The target, a DUF951 domain-containing protein from the Terrabacteria group: MRTVQVHLDDRVEMRKPHPCGGRTWRIVRVGADIGMVCETCGRRVLIPRDVFNKRVKRVLPSQDETATGGVS

The starting design, an 84-residue helical minibinder: NNLLDPEKYPSAYLRLETIYLWIEIIRKARARGELKKYRESVSYLKEDIEDFEAILIAFGARDNPDFRRILRELKAYAKEAENQ

Here is the predicted structure of the unmutated complex.
Amino acid sequence: MRTVQVHLDDRVEMRKPHPCGGRTWRIVRVGADIGMVCETCGRRVLIPRDVFNKRVKRVLPSQDETATGGVS
Amino acid sequence: NNLLDPEKYPSAYLRLETIYLWIEIIRKARARGELKKYRESVSYLKEDIEDFEAILIAFGARDNPDFRRILRELKAYAKEAENQ
Repeated sequence: MRTVQVHLDDRVEMRKPHPCGGRTWRIVRVGADIGMVCETCGRRVLIPRDVFNKRVKRVLPSQDETATGGVS
Repeated sequence: NNLLDPEKYPSAYLRLETIYLWIEIIRKARARGELKKYRESVSYLKEDIEDFEAILIAFGARDNPDFRRILRELKAYAKEAENQ
């Protein structure tokens, strides 16, 4: 029911930690699924939007908008 | 042996990887007597198992015999861990 809008390179806080202890993730894919990379350990996950909406706590403010060609 | 094809079910494969990391944390917390970390980790494991089941349903894979067996085993593990 709850829907949270995200875009590429957004940073999000999740309600539960990754096993490494990290709670913040960078959005690397927005489509049928949401792809995220843990900012603490670098592990990647893919989750359906419904799971993402259920588990995300908030979208964090970003100071650094992603420039094309900046990171690979 | 990889029981899942990560190219066919990447969301499910990646979620299982996270689930097994929680299981390692739970096993270590039990051995170290870290009761608060143990209980919190079991709670997070249970949530990840729910998310794994939701992923299987979204991809129409819930009735696959291998996934059904894995899901059953994970739920049984979490129930036993909760009772410790």

The site on the target comprised a loop carrying K16, P17, H18 and P19, a strand running from R43 to P48, and a helix presenting V51, K54 and R55. Binder helix 1 lay against the strand and loop, while helix 2 mainly faced the loop and the target's helix. All structures and binding effects described here were computed, not measured.

## Variant 1: L14→E and R15→K

With L14→E and R15→K in helix 1, the target was predicted to be engaged less well than by the running best, then the starting design. Binder L14 had rested against target V45 and L46; glutamate still touched V45 but met L46 through a hydrogen bond to its backbone. Binder R15 had sat near the like charge of target K16, and lysine found no stable partner. Lost hydrophobic contact may have been the cost, though the mutations were not separated.

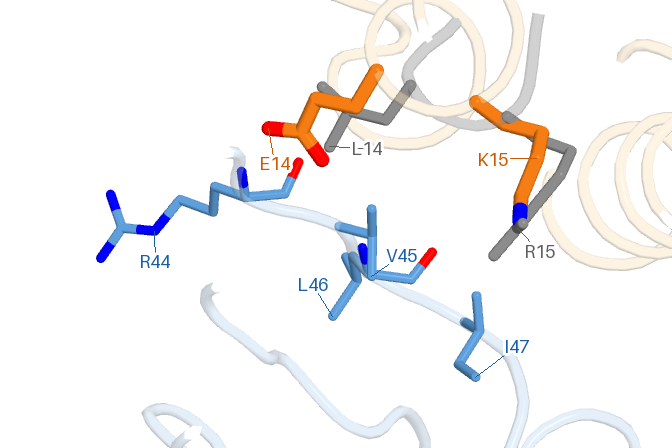
L14→E and R15→K, with old side chains gray, new ones orange, and target R44, V45, L46 and I47 blue. Only one of the repeated predictions is pictured each time, with dashes for its possible hydrogen bonds; a bond that most other predictions lack is treated as absent in the text.

## Variant 2: E47→K and E50→R

Against the running best, E47→K and E50→R in helix 2 sharply lowered predicted affinity. Binder E47 had formed a salt bridge with target R55, and E50 with K54 and R55. The variant could not be placed reliably on the target, plausibly because positive side chains now faced a positive patch.

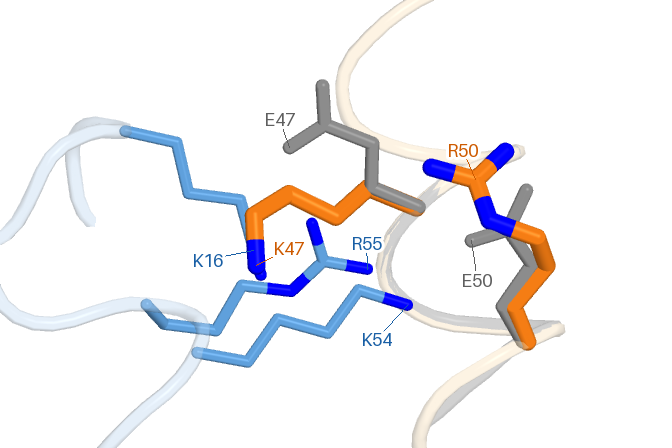
E47→K and E50→R, superimposed on the earlier pose beside target K16, K54 and R55.

## Variant 3: F59→Y and A78→L

Together, F59→Y and A78→L improved predicted affinity, and this variant became the running best. In helix 2, binder F59 had only grazed target D33, whereas tyrosine, with its added hydroxyl, hydrogen-bonded to it. Binder S11 also gained a hydrogen bond to the backbone of target L46. Position 78, in helix 3, had no lasting target contact before or after. The tyrosine offered the more direct explanation, but an effect of leucine on the binder's fold could not be excluded.

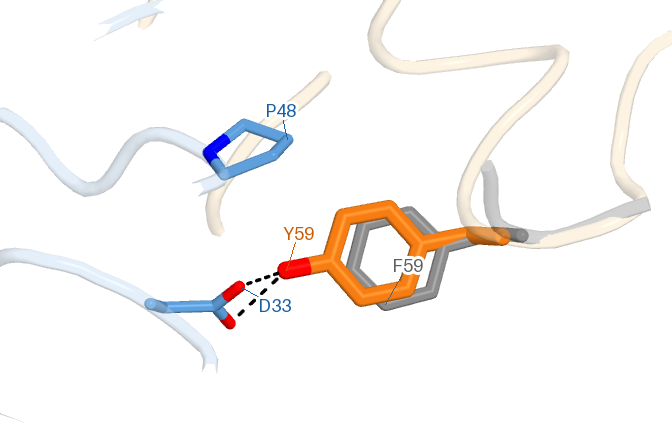
F59→Y with target D33 and P48.

## Variant 4: E17→W

Carrying E17→W in helix 1, the modelled complex appeared far less stable than the running best. Binder E17 had paired with target R43, and with tryptophan no dependable binding arrangement emerged. The lost charge, the added bulk or both could have been responsible.

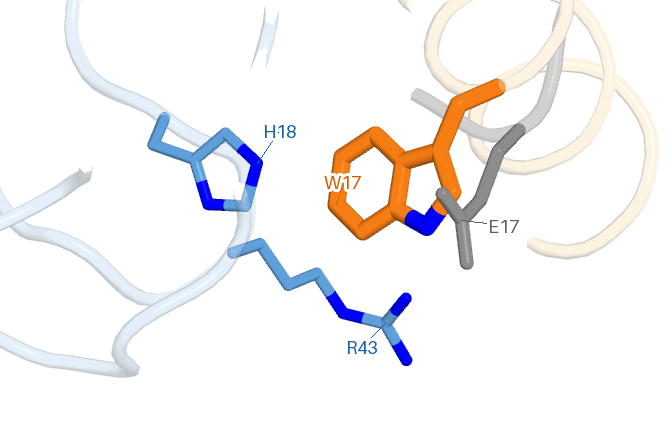
E17→W, overlaid on the earlier pose near target H18 and R43.

## Variant 5: Y44→F and E47→Y

With Y44→F and E47→Y in helix 2, the binder was impaired in predicted binding relative to the running best. Binder F44 lay against target K16 and P17, as tyrosine had. Binder Y47 kept the contacts with target K16 and R55, including the backbone hydrogen bond to R55, but lost the salt bridge. These changes did not show which mutation was to blame.

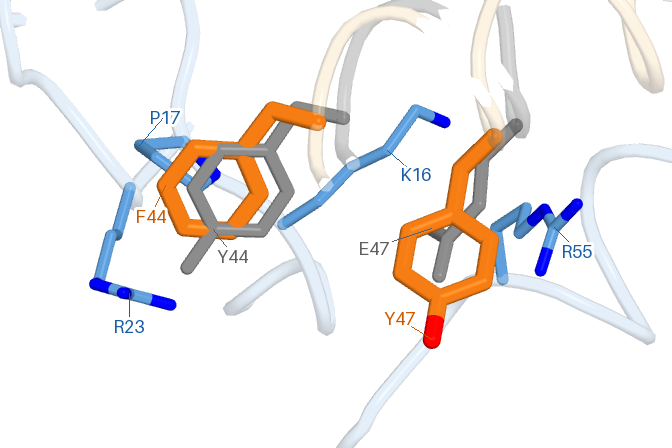
Y44→F and E47→Y among target K16, P17, R23 and R55.

## Variant 6: D51→P

Following D51→P, computed affinity fell far below that of the running best. Binder D51, in helix 2, had formed salt bridges with target K16 and R55 while touching V51; the variant had no well-defined position on the target. Proline removes that charge and lacks the amide hydrogen a helix needs, so it probably harmed both the pairing and the helix.

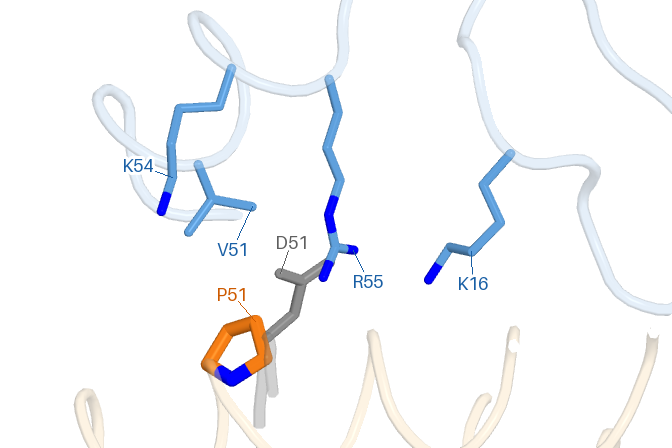
D51→P with target K16, V51, K54 and R55.

## Variant 7: D48→S

With D48→S in helix 2, the target was predicted to be engaged much more weakly than by the running best. Binder D48 had made a salt bridge to target K16, which the neutral serine scarcely reached. This suggested that K16 needed a carboxylate here even with binder D51 nearby.

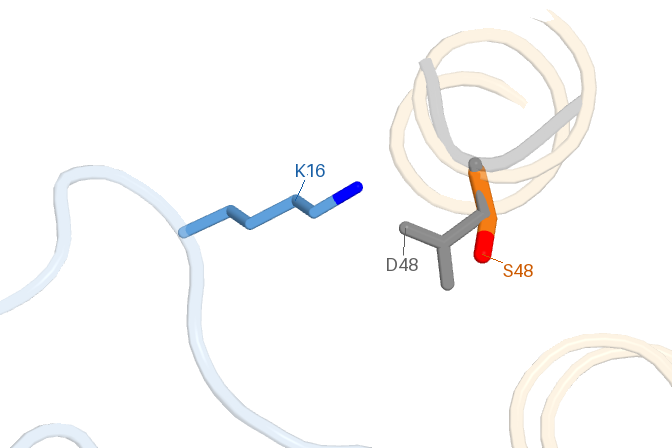
D48→S beside target K16.

## Variant 8: E47→L

Taking the running best as the baseline, E47→L kept predicted affinity about level and was not carried forward. Leucine gave up the salt bridge to target R55 but retained the backbone hydrogen bond and still lay against K16 and R55. Binder Y44 also picked up a hydrogen bond to target R23. The charge at 47 thus seemed dispensable, perhaps because leucine suited the aliphatic stems of lysine and arginine, or because the new bond compensated.

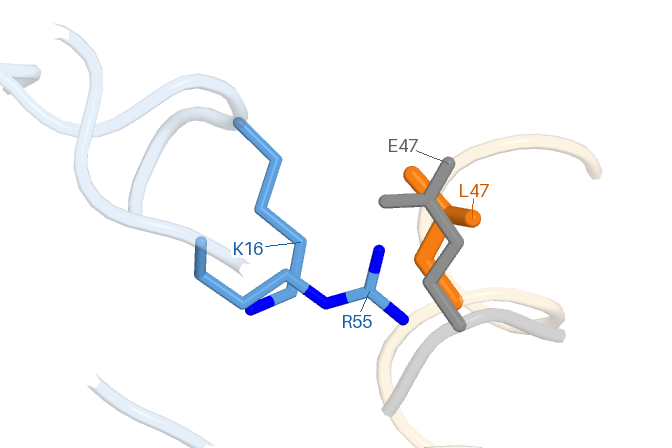
E47→L beside target K16 and R55.

## Variant 9: Y44→F and E50→I

Combining Y44→F with E50→I greatly weakened predicted affinity compared with the running best. Binder F44 again preserved contact with target K16 and P17, whereas I50 only brushed K54 and R55, losing glutamate's salt bridge to R55. That loss was the likelier cause, although neither mutation was tested alone.

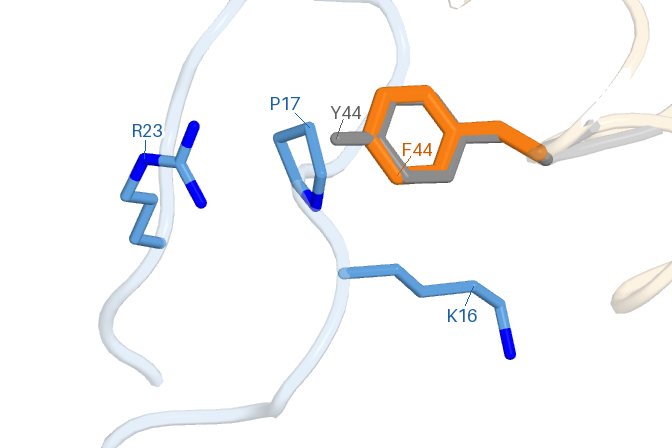
Y44→F with target K16, P17 and R23.

## Variant 10: T18→S

Carrying T18→S in helix 1, the modelled complex looked much less stable than the running best. Serine still touched target P19, but binder W22 lost contact with target H18, while binder Y59 gained contact with target P48. Threonine's extra methyl may have helped seat helix 1 against the loop, though these modest shifts hardly explained so large a drop.

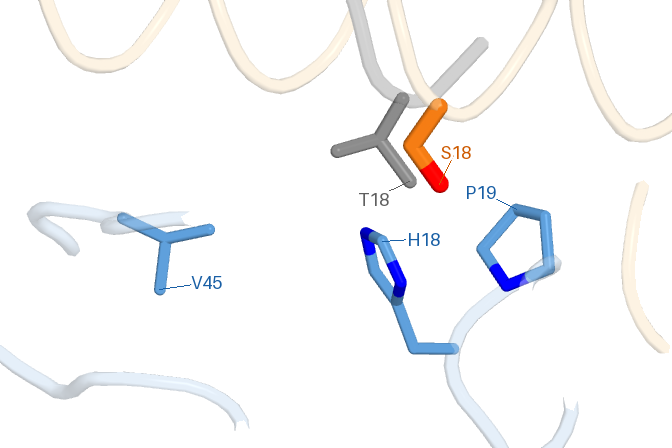
T18→S near target H18, P19 and V45.

## Variant 11: P10→E

With P10→E in helix 1, the binder was improved in predicted binding and became the new running best. Binder P10 had leaned on target L46; glutamate instead formed a salt bridge with target R44. Pairing with another of the site's basic residues plausibly accounted for the gain.

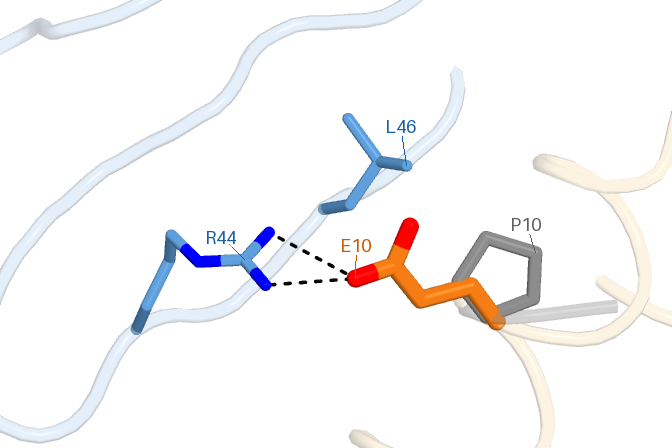
P10→E with target R44 and L46.

## Variant 12: Y44→M

After Y44→M, predicted affinity decreased relative to the running best. Methionine stayed against target K16 but lost the contact with P17 that both tyrosine and phenylalanine had made. Aromatic rings stack well against proline, which may be why a flexible chain served less well.

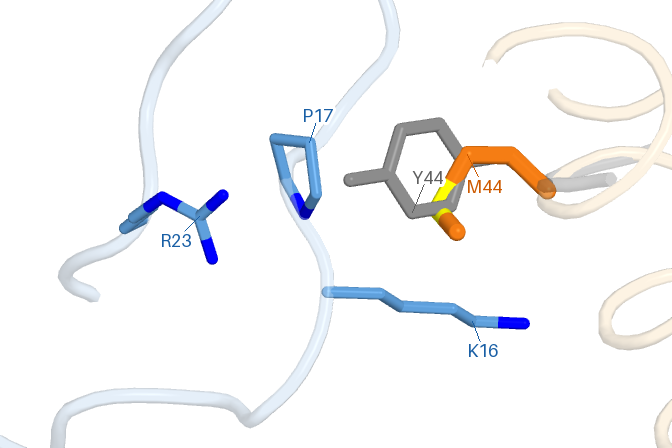
Y44→M near target K16, P17 and R23.

## Variant 13: E47→N

With E47→N in place, the target was predicted to be held far less well than by the running best. Asparagine lost the salt bridge to target R55, yet touched K16 and R55 and made backbone hydrogen bonds to both. Binder E10 also gained contact with target L46. Since leucine had been tolerated, lost charge alone was an insufficient explanation. A short polar side chain may have covered the basic residues' stems poorly, but the contacts did not settle this.

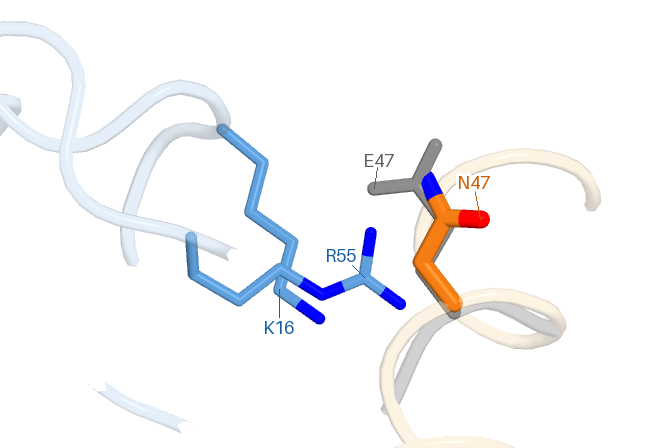
E47→N with target K16 and R55.

## Variant 14: S11→G

Compared with the running best, S11→G in helix 1 raised predicted affinity and was carried forward. Binder S11 had touched target L46 and hydrogen-bonded to its backbone, whereas glycine made only glancing contact. The contacts did not explain the gain; possibly removing the side chain let the helix settle more comfortably against the strand.

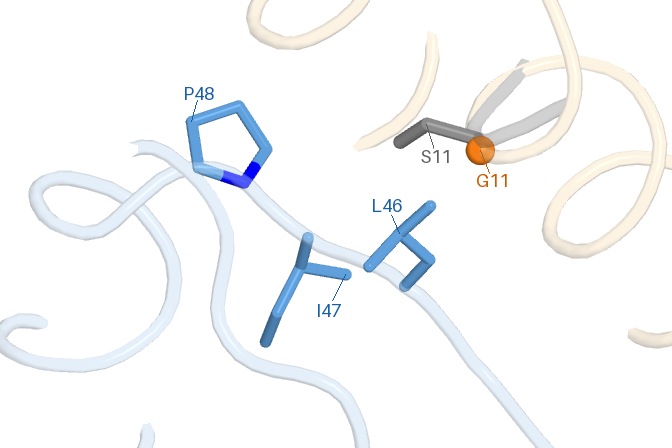
S11→G alongside target L46, I47 and P48.

## Variant 15: N2→P and R15→Q

Introducing N2→P and R15→Q left predicted affinity about as it was, and the running best stood. Binder position 2, in a loop, had no persistent target contact either way. Glutamine at 15 removed the positive charge near target K16 and lightly touched I47, with no evident net benefit in this combination.

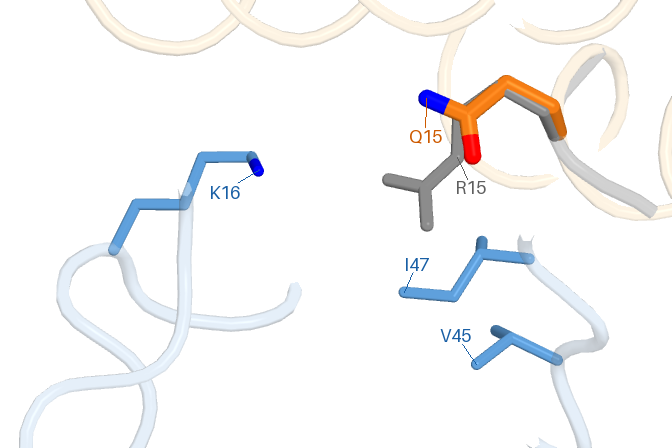
R15→Q near target K16, V45 and I47.

## Variant 16: L14→V and A54→V

Carrying L14→V and A54→V, the modelled complex appeared less stable than the running best. Binder L14 had by now lain against target R44 and V45; valine met R43 and V45 instead. In helix 2, V54 made fuller contact with target V51 than alanine had. Binder Y59 gained contact with target P48, but E10 lost its salt bridge to target R44, and L21 its contact with target R43. The shorter, branched residue at 14 may have shifted helix 1, though V54 could also have contributed.

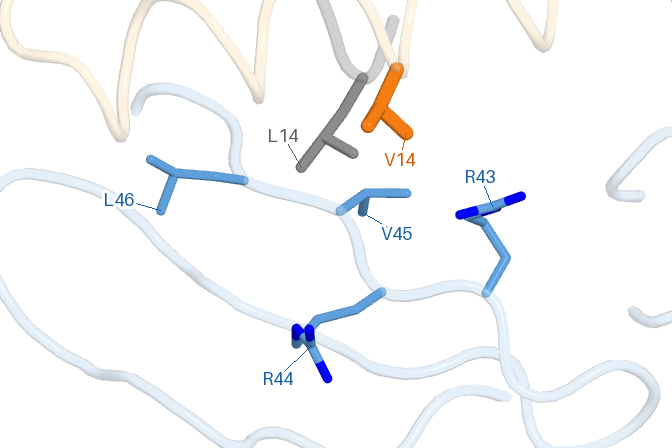
L14→V with target R43, R44, V45 and L46.

## The best design

Variant 14 was the best overall, carrying P10→E, S11→G, F59→Y and A78→L. It was predicted to bind far better than the starting design, with a confidently modelled interface.

Its sequence: NNLLDPEKYEGAYLRLETIYLWIEIIRKARARGELKKYRESVSYLKEDIEDFEAILIAYGARDNPDFRRILRELKAYLKEAENQ

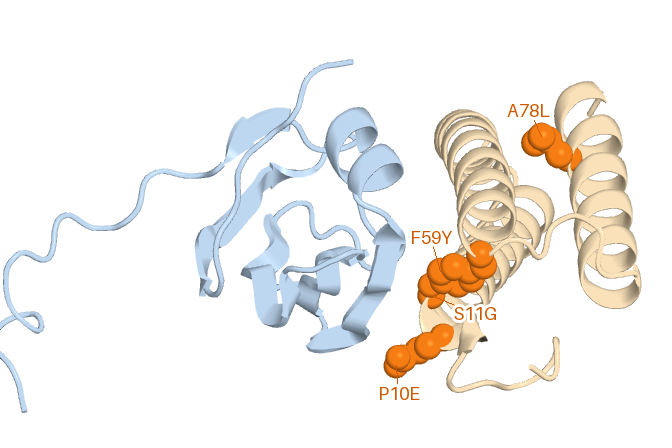
The whole final complex, with the target pale blue, the binder pale orange and side chains that differ from the start as orange spheres.

## What the target wants

The predictions favored acidic binder residues facing the target's basic ones: D48 and D51 at target K16, E50 and D51 at R55, and E10 at R44. Binder position 47 accepted glutamate or leucine, but not asparagine.

They also favored close hydrophobic contact, with binder T18, L21, W22 and I25 around target P19, an aromatic residue at 44 against target P17, leucine at 14 along the strand, and I55 and A58 against target P48. Glycine was preferred to serine at binder position 11, and Y59, introduced together with L78, supplied a hydrogen bond to target D33.

The predictions argued against paired positive charges at binder positions 47 and 50, proline at 51, serine at 18 or 48, and methionine at 44. Tryptophan at 17 was also disfavored, although E17's salt bridge was absent from the final interface. Every variant that replaced binder L14 or E50 fared worse, though always with another mutation present.